# Side-chain swaps in a nanobody against a sponge death domain protein

The target is a death domain-containing protein from Amphimedon queenslandica, possibly a single domain of it: MASFGAISILYGRTLNIGDLDEVIALLERHNYSKASYNRLGLRLKISQNTLEKIKKDYREVDPCFTECLASWLRKADGVKKPTIGTLIAALRGIGENAVADGIDRERQ

The starting binder is a 124-residue nanobody: QVQLQESGGGLVQPGGSLRLSCAASGRTSSILTLGWFRQAPGKGREFVASIQWFGDSTDYTDSVKGRFTISRDNAKNTMYLQMNNLKPEDTATYYCARSYASEPTSSIEEYYHWGQGTQVTVSS

Structure prediction before any mutation:
Amino acid sequence: MASFGAISILYGRTLNIGDLDEVIALLERHNYSKASYNRLGLRLKISQNTLEKIKKDYREVDPCFTECLASWLRKADGVKKPTIGTLIAALRGIGENAVADGIDRERQ
Amino acid sequence: QVQLQESGGGLVQPGGSLRLSCAASGRTSSILTLGWFRQAPGKGREFVASIQWFGDSTDYTDSVKGRFTISRDNAKNTMYLQMNNLKPEDTATYYCARSYASEPTSSIEEYYHWGQGTQVTVSS
Repeated sequence: MASFGAISILYGRTLNIGDLDEVIALLERHNYSKASYNRLGLRLKISQNTLEKIKKDYREVDPCFTECLASWLRKADGVKKPTIGTLIAALRGIGENAVADGIDRERQ
Repeated sequence: QVQLQESGGGLVQPGGSLRLSCAASGRTSSILTLGWFRQAPGKGREFVASIQWFGDSTDYTDSVKGRFTISRDNAKNTMYLQMNNLKPEDTATYYCARSYASEPTSSIEEYYHWGQGTQVTVSS
């Protein structure tokens, strides 16, 4: 059974760093491939410079993905309002439509 | 989410050693930084040491430098605190905690998930 109520605690508000575990869980249960974290980060308005530093610092996909999301939730690089809506739009922008659809369905 | 459980506390004489363990479970892939704090009777919780989960960076409060060593074993999802040359002032409940910071931090407000604590008592 999918985590009942998980998206409801994230829906309709600005997210913060304390939401990291739930955002990761949301992406994982909808089978998001973490290898595309760089393209996702760019769509979430994380700068290429920040993403390059993340890759240099962490090297492996899993910690890079985690730090990319953490940076977004900390509002790095002038990110204004990290929200589930912004995440869905970014996923669609990189072609992860099945993931975006799954997340969008939990909202409805 | 992440759950943390400390172990390894006990009673030891001054000059003795103990090794504390902090076992992490749940969504351990989201851990960026873990830390040790301690609380003596009648005092606030204070920073002891912190470690980067996917790197080599560490930080220590001054009073434990050279005596305590923080380490991690990602395969066992466990952080350790090796405490040598223990002193009566090290007597406290020791807590492990998880921070979302990407680098070690001594700021208690940066820590979100906490263990239950393990008692360390140093007395003759």

Residues are numbered sequentially along each chain, not by an antibody scheme. All structures and binding outcomes here are computed, and none has been measured.

The site is mostly helical. In the binder's first recognition loop, CDR1, Arg27 lies along target Asp21, Ile24 and Ala25 and forms a salt bridge with target Glu28. Binder Ser30 hydrogen-bonds to target Asp21, while binder Leu32 and the Ser29 backbone meet target Thr66. In CDR2, Phe54 rests against target Tyr58 and Pro63. In CDR3, Arg98 pairs with target Asp21, and binder Tyr100 covers target Ile17, Gly18 and Leu20, its backbone hydrogen-bonded to target Arg74.

Each mutant is built on and compared with the current lead, initially the starting design.

## Ser102Thr

Ser102Thr in CDR3 ranks far worse. The serine only grazes target Tyr58, Glu67 and Arg74, yet with threonine the binder cannot be placed reliably. A branch so near the backbone may disturb the loop, but the contacts do not explain the drop.

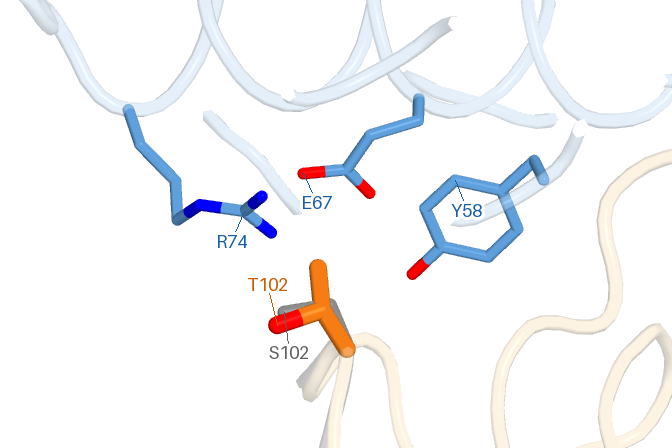
Ser102Thr beside target Tyr58, Glu67 and Arg74, with the old side chain gray, the new one orange and target residues blue. Each close-up shows one of several predicted models, with close polar atoms joined by dashes; the text counts only contacts that most of the models share.

## Phe54Tyr

The predicted effect of Phe54Tyr in CDR2 is about neutral, and the swap is not adopted. Both rings sit against target Tyr58 and Pro63, and the added hydroxyl finds no evident partner.

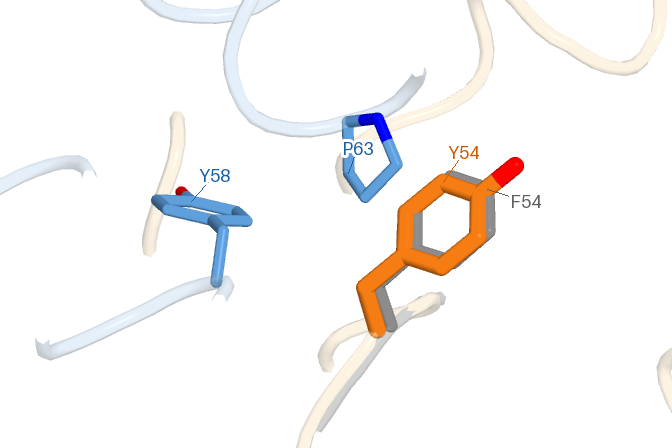
Phe54Tyr beside target Tyr58 and Pro63.

## Tyr100Phe + Ala101Leu

Tyr100Phe + Ala101Leu gives a poorer predicted binder, with no dependable model of the complex. The ring that covered target Ile17, Gly18 and Leu20 loses its hydroxyl, and an alanine that only brushed target Arg74 gives way to a bulkier residue. Either CDR3 swap could be responsible.

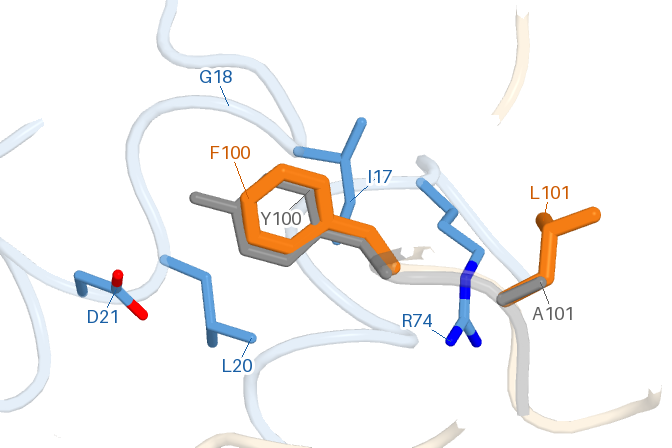
Tyr100Phe + Ala101Leu with target Ile17, Gly18, Leu20, Asp21 and Arg74.

## Tyr100Asp

Tyr100Asp is computed to be strongly unfavorable, and the binder's placement becomes uncertain. Aspartate probably cannot replace the ring's broad contact with target Ile17, Gly18 and Leu20, and it would bring negative charge near target Asp21.

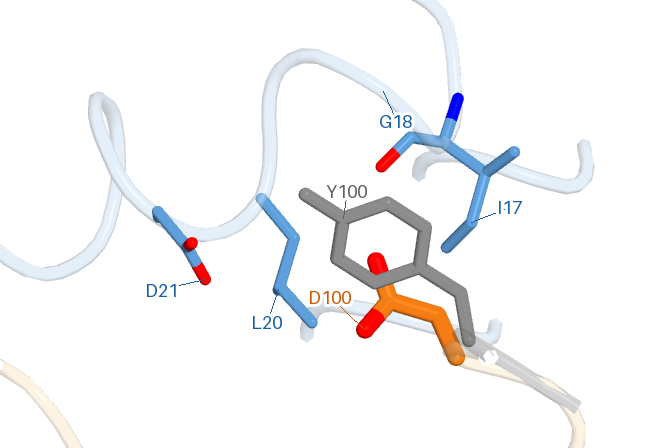
Tyr100Asp, overlaid on the earlier design's pose, with target Ile17, Gly18, Leu20 and Asp21.

## Tyr100Asn

The Tyr100Asn mutant ranks far worse and also lacks a reliable pose. Asparagine resembles aspartate in size but is neutral, so charge alone cannot account for both results. The nonpolar patch around target Ile17 and Leu20 seems poorly served by a short polar side chain.

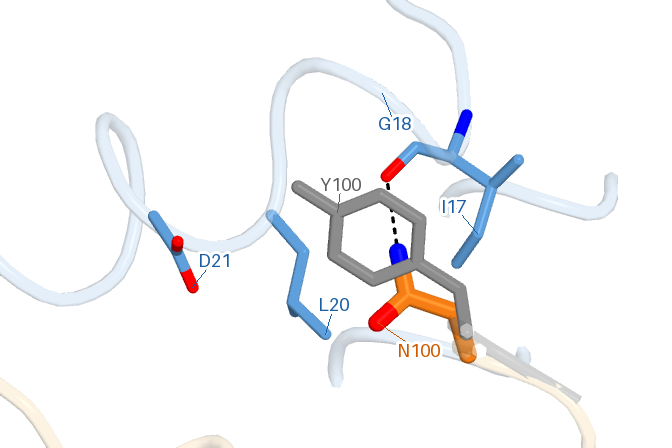
Tyr100Asn with target Ile17, Gly18, Leu20 and Asp21.

## Arg27Ile + Glu110Gln

Arg27Ile + Glu110Gln ranks far better and becomes the current lead. Binder Ile27 gives up the salt bridge to target Glu28 and the contact with target Asp21, but stays on target Ile24 and Ala25, which suit a hydrophobic side chain. Nearby, binder Ser29 gains a hydrogen bond to target Glu28, and binder Ser30 settles against target Leu20 and Asp21.

CDR3 position 110 loses a negative charge but has no persistent target contact before or after. The contact changes are in CDR1, although this pair cannot apportion the credit.

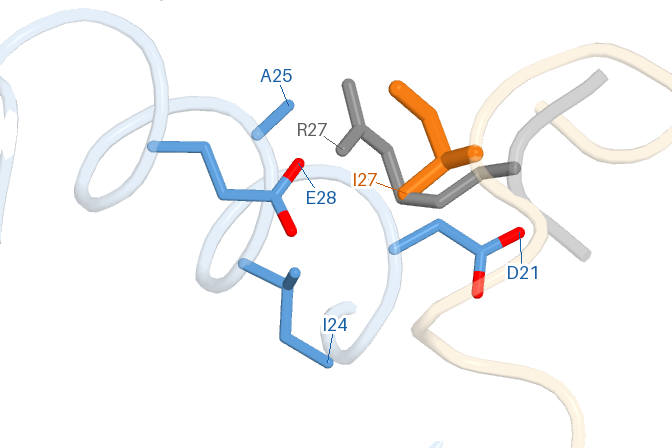
Arg27Ile with target Asp21, Ile24, Ala25 and Glu28.

## Ile27Arg + Ser30Tyr

The predicted effect of Ile27Arg + Ser30Tyr is negative. Arginine restores the salt bridge with target Glu28. Whereas the serine sat on target Leu20 and Asp21, the tyrosine reaches target Ile24, Glu28, Lys34, Asp62, Phe65 and Thr66, hydrogen-bonding to the glutamate and lysine. Binder Tyr100 gains a hydrogen bond to target Asp21, but binder Ser29 loses its bonds to target Glu28 and Thr66. The new contacts may not repay the disturbance to CDR1.

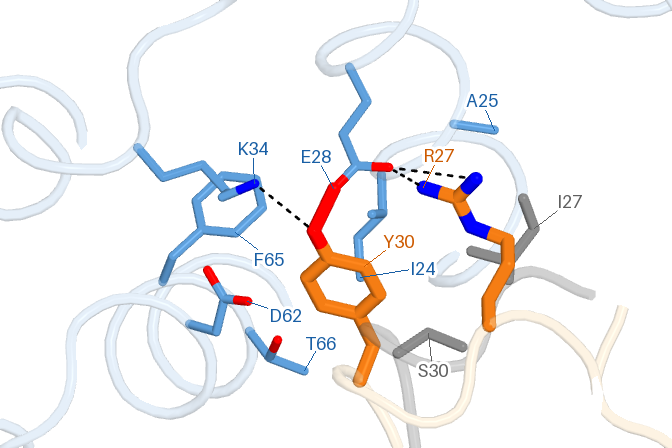
Ile27Arg + Ser30Tyr with target Ile24, Ala25, Glu28, Lys34, Asp62, Phe65 and Thr66.

## Ile27Arg + Gln52Arg

Ile27Arg + Gln52Arg ranks worse. In CDR2, Arg52 leans on target Tyr58, which the glutamine hardly reached. Binder Arg27 lies on target Asp21 and Ala25, giving up target Ile24 without forming a salt bridge, and binder Ser29 loses its hydrogen bond to target Glu28. These losses plausibly outweigh the gain, though neither swap is isolated.

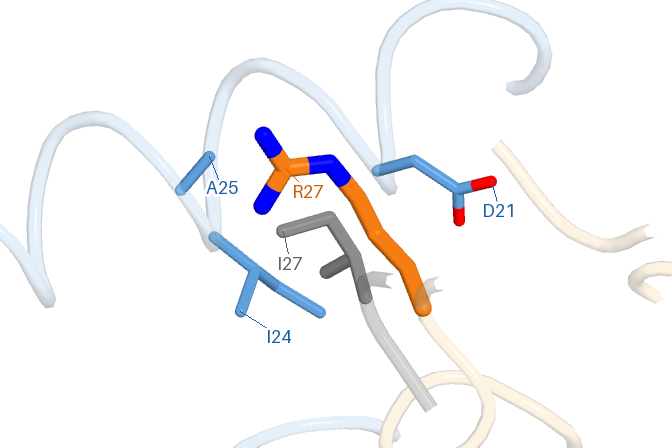
Ile27Arg with target Asp21, Ile24 and Ala25.

## Ser29Gln + Tyr100Asn

With Ser29Gln + Tyr100Asn, the nanobody is a much poorer predicted binder and has no trustworthy placement. The swaps replace a serine bonded to target Glu28 and Thr66 and remove the ring from target Ile17, Gly18 and Leu20. Tyr100Asn was very damaging alone, so little can be concluded about the glutamine.

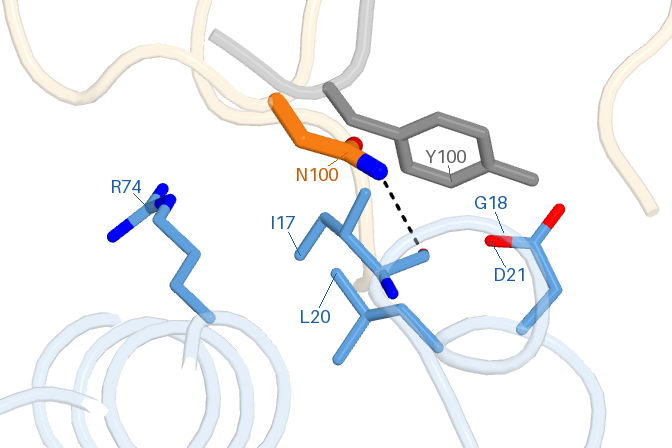
Tyr100Asn with target Ile17, Gly18, Leu20, Asp21 and Arg74.

## Ile27Glu + Ser30Asn

Ile27Glu + Ser30Asn is computed to be unfavorable. Binder position 27 trades its nonpolar contact with target Ile24 and Ala25 for a carboxylate near target Asp21, where repulsion is likely. Binder Asn30 keeps the hydrogen bond to that aspartate but shifts its packing to target Ile24, and binder Ser29 loses its bond to target Glu28. Both swaps may contribute.

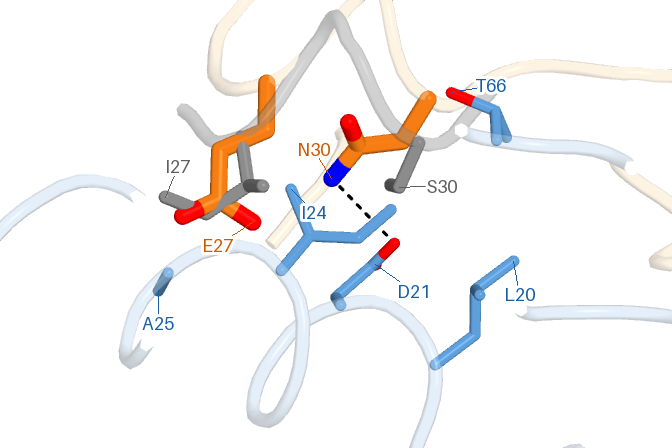
Ile27Glu + Ser30Asn with target Leu20, Asp21, Ile24, Ala25 and Thr66.

## Ser29Ile + Phe54Leu

The Ser29Ile + Phe54Leu mutant ranks far worse, and its complex is too uncertain to interpret. Isoleucine has no hydroxyl to offer target Glu28, and leucine lacks the flat ring that met target Tyr58 and Pro63. Either loss could matter.

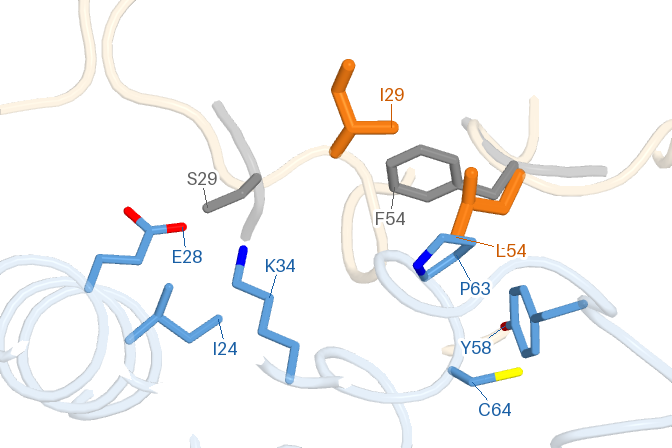
Ser29Ile + Phe54Leu, overlaid on the earlier design's pose, with target Ile24, Glu28, Lys34, Tyr58, Pro63 and Cys64.

## Ser29Tyr + Phe54Tyr

Ser29Tyr + Phe54Tyr yields a better predicted binder, and both swaps join the current lead. Binder Tyr29 preserves the hydrogen bond to target Glu28 and the backbone bond to target Thr66, while its ring spreads over target Ile24, Glu28, Lys34, Asp62 and Phe65. Binder Ser30 loses its packing against target Leu20 and Asp21, and CDR3 Tyr112 gains contact with target Gly18.

Binder Tyr54 stays on target Tyr58 and Pro63. Since Phe54Tyr alone was neutral in the starting design, Ser29Tyr is the likelier source of the gain, perhaps because it adds surface while retaining a hydroxyl.

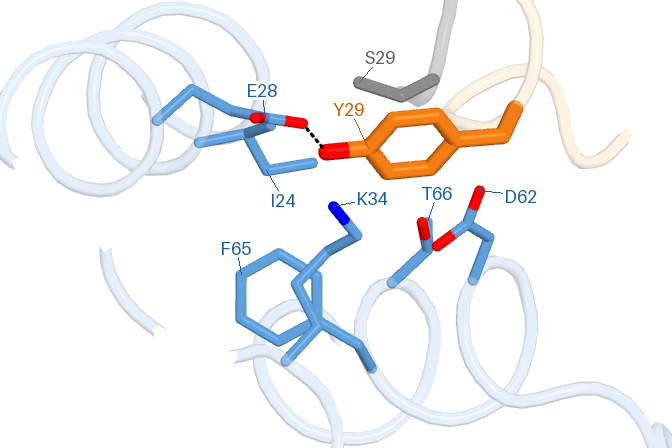
Ser29Tyr with target Ile24, Glu28, Lys34, Asp62, Phe65 and Thr66.

## Tyr54His + Ser102Asn

For Tyr54His + Ser102Asn, the predicted effect is strongly negative, and no reliable pose emerges. Histidine offers target Tyr58 and Pro63 a smaller, more polar ring, while asparagine alters a CDR3 position already sensitive to threonine. The two effects cannot be separated.

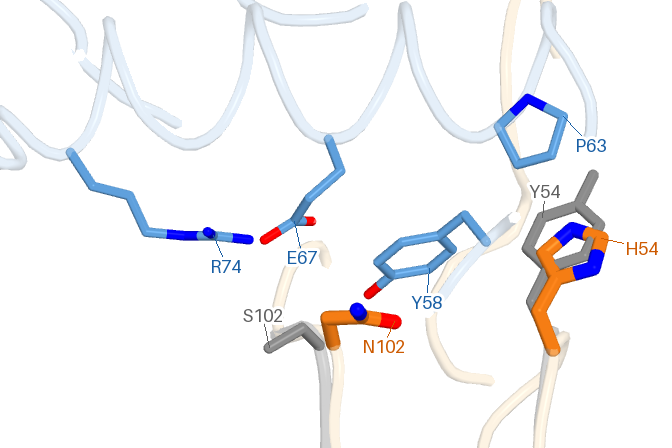
Tyr54His + Ser102Asn, overlaid on the earlier design's pose, with target Tyr58, Pro63, Glu67 and Arg74.

## Ser102Arg

Ser102Arg ranks about level with the current lead and is not kept. Where serine made only glancing contact, arginine forms a salt bridge with target Asp57 and both rests on and hydrogen-bonds to target Tyr58. It also approaches the positive charge of target Lys53, which may cancel the benefit. Size alone evidently does not limit this position.

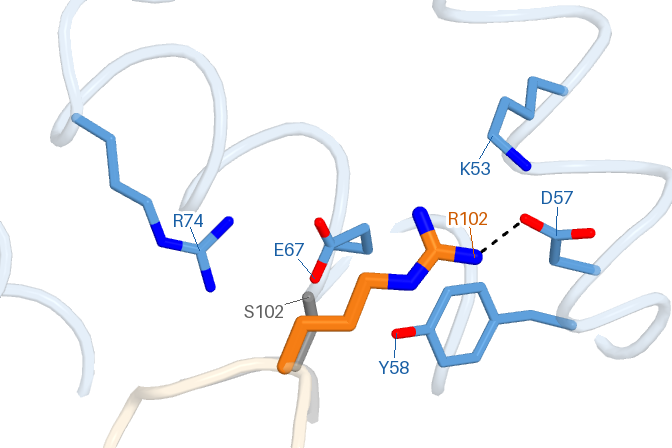
Ser102Arg with target Lys53, Asp57, Tyr58, Glu67 and Arg74.

## Ile27Val + Ser102Gly

Ile27Val + Ser102Gly is computed to be highly unfavorable. The shorter valine loses target Ala25 and scarcely reaches target Ile24, and binder Tyr112 comes away from target Gly18. Glycine skims the same target residues as serine but may make CDR3 more flexible. Thinner packing, a looser loop or both could explain the result.

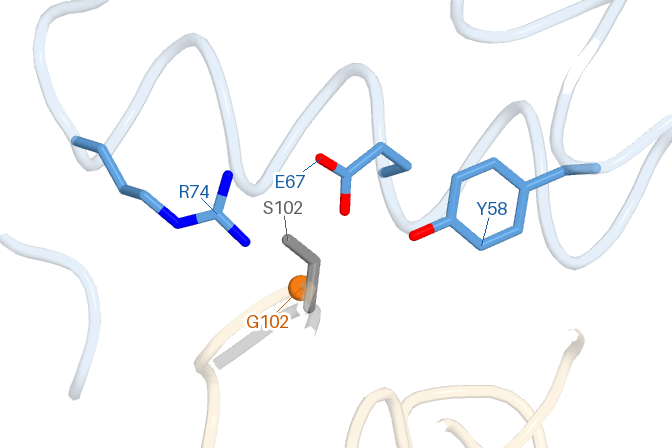
Ser102Gly with target Tyr58, Glu67 and Arg74.

## Ile27Arg

Ile27Arg alone ranks better and is carried forward. Arginine keeps the contact with target Ile24 and Ala25, adding packing and a salt bridge at target Glu28. Binder Tyr100 gains a hydrogen bond to target Asp21, although binder Tyr29 loses target Ile24 and Phe65 and its backbone bond to target Thr66.

Arginine's nonpolar stem and charged tip appear to suit this stretch of helix. The earlier mutants that restored it had serine at binder position 29 and carried a second swap, so its value probably depends on its surroundings.

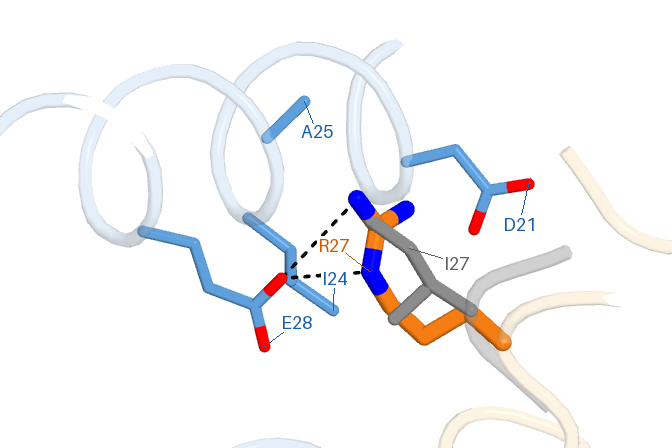
Ile27Arg with target Asp21, Ile24, Ala25 and Glu28.

## Tyr29Arg + Tyr100Met

Tyr29Arg + Tyr100Met makes a far poorer predicted binder. Binder Arg29 forms a salt bridge with target Glu28 and a backbone bond to target Thr66, but it lacks the ring's packing and sits near the like charge of target Lys34. Binder Met100 retains target Ile17 and the backbone bond to target Arg74, while losing target Gly18, Leu20 and Asp21. A hydrogen bond gained between binder Ser30 and target Asp21 apparently cannot make up for the two rings.

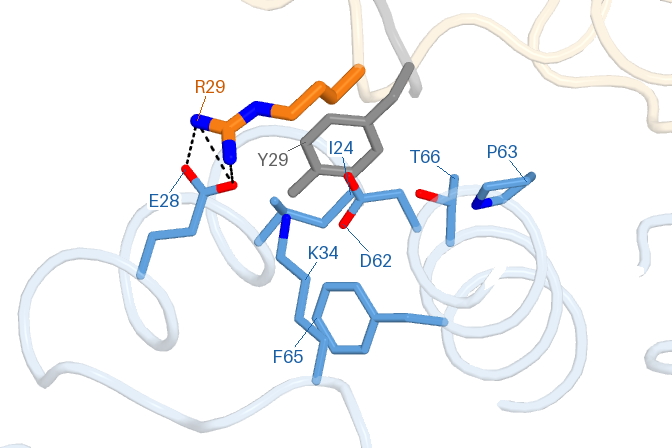
Tyr29Arg with target Ile24, Glu28, Lys34, Asp62, Pro63, Phe65 and Thr66.

## Ser30Tyr

Ser30Tyr ranks far worse. In the current lead, the serine only brushes target Asp21, Ile24 and Thr66. Tyrosine presses against the latter two and hydrogen-bonds to target Glu28, but binder Arg27 loses its packing on target Ile24, as does binder Tyr29 on target Glu28. As in the earlier mutant with this swap, the ring seems to compete with its CDR1 neighbors.

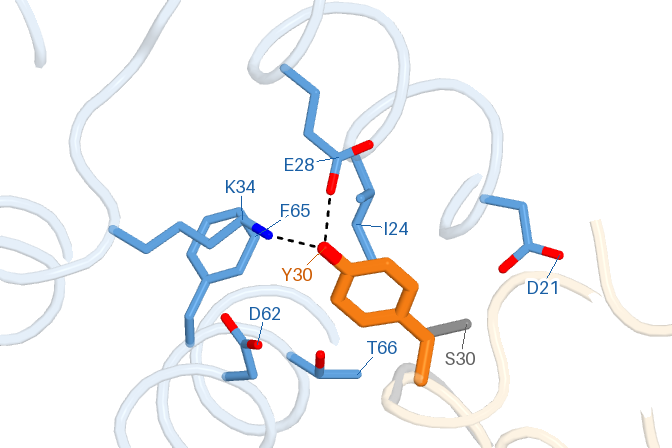
Ser30Tyr with target Asp21, Ile24, Glu28, Lys34, Asp62, Phe65 and Thr66.

## Final design: Ser29Tyr + Phe54Tyr + Glu110Gln

The best design carries these three swaps, with arginine back at position 27, and ranks far better than the start. Its interface is predicted with confidence.

Final sequence: QVQLQESGGGLVQPGGSLRLSCAASGRTYSILTLGWFRQAPGKGREFVASIQWYGDSTDYTDSVKGRFTISRDNAKNTMYLQMNNLKPEDTATYYCARSYASEPTSSIEQYYHWGQGTQVTVSS

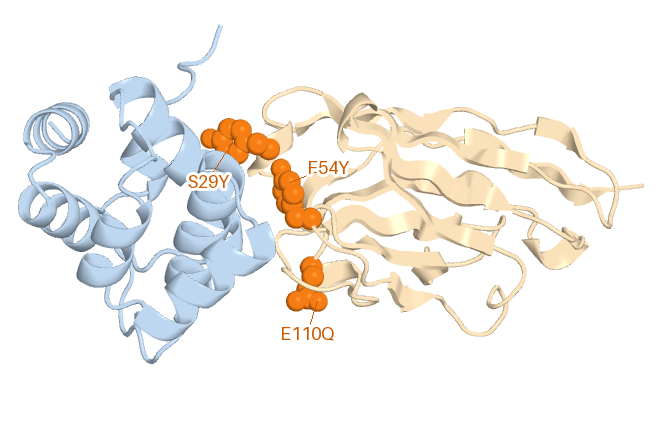
The final complex, with the target pale blue, the binder pale orange and side chains that differ from the start as orange spheres.

## What the predictions favor for this target

The predictions favor aromatic side chains at three binder positions. Tyr100 covers target Ile17, Gly18 and Leu20 and hydrogen-bonds to target Asp21 and, through its backbone, Arg74; every mutant that replaces it ranks lower. Binder Tyr29 offers packing to target Glu28 and Asp62 and a hydrogen bond to the glutamate. At binder position 54, phenylalanine and tyrosine serve about equally against target Tyr58 and Pro63.

The favored design meets acidic residues with positive charge, pairing binder Arg27 with target Glu28 and binder Arg98 with target Asp21. Position 27 also appears to need enough nonpolar length to cover target Ile24 and Ala25. Binder Leu32 on target Thr66 and binder Tyr112 on target Gly18 complete the interface, although neither they nor binder Arg98 were varied. Binder Gln110 is retained without a demonstrated role.

The predictions argue against short polar residues at binder position 100, a bulky ring at 30 and threonine at 102, where nothing tried improves on serine. Paired swaps suggest, less firmly, avoiding glutamate or valine at 27 and leucine or histidine at 54. Added contacts appear least useful when they bring like charges together or crowd neighbors that already serve the same part of the target.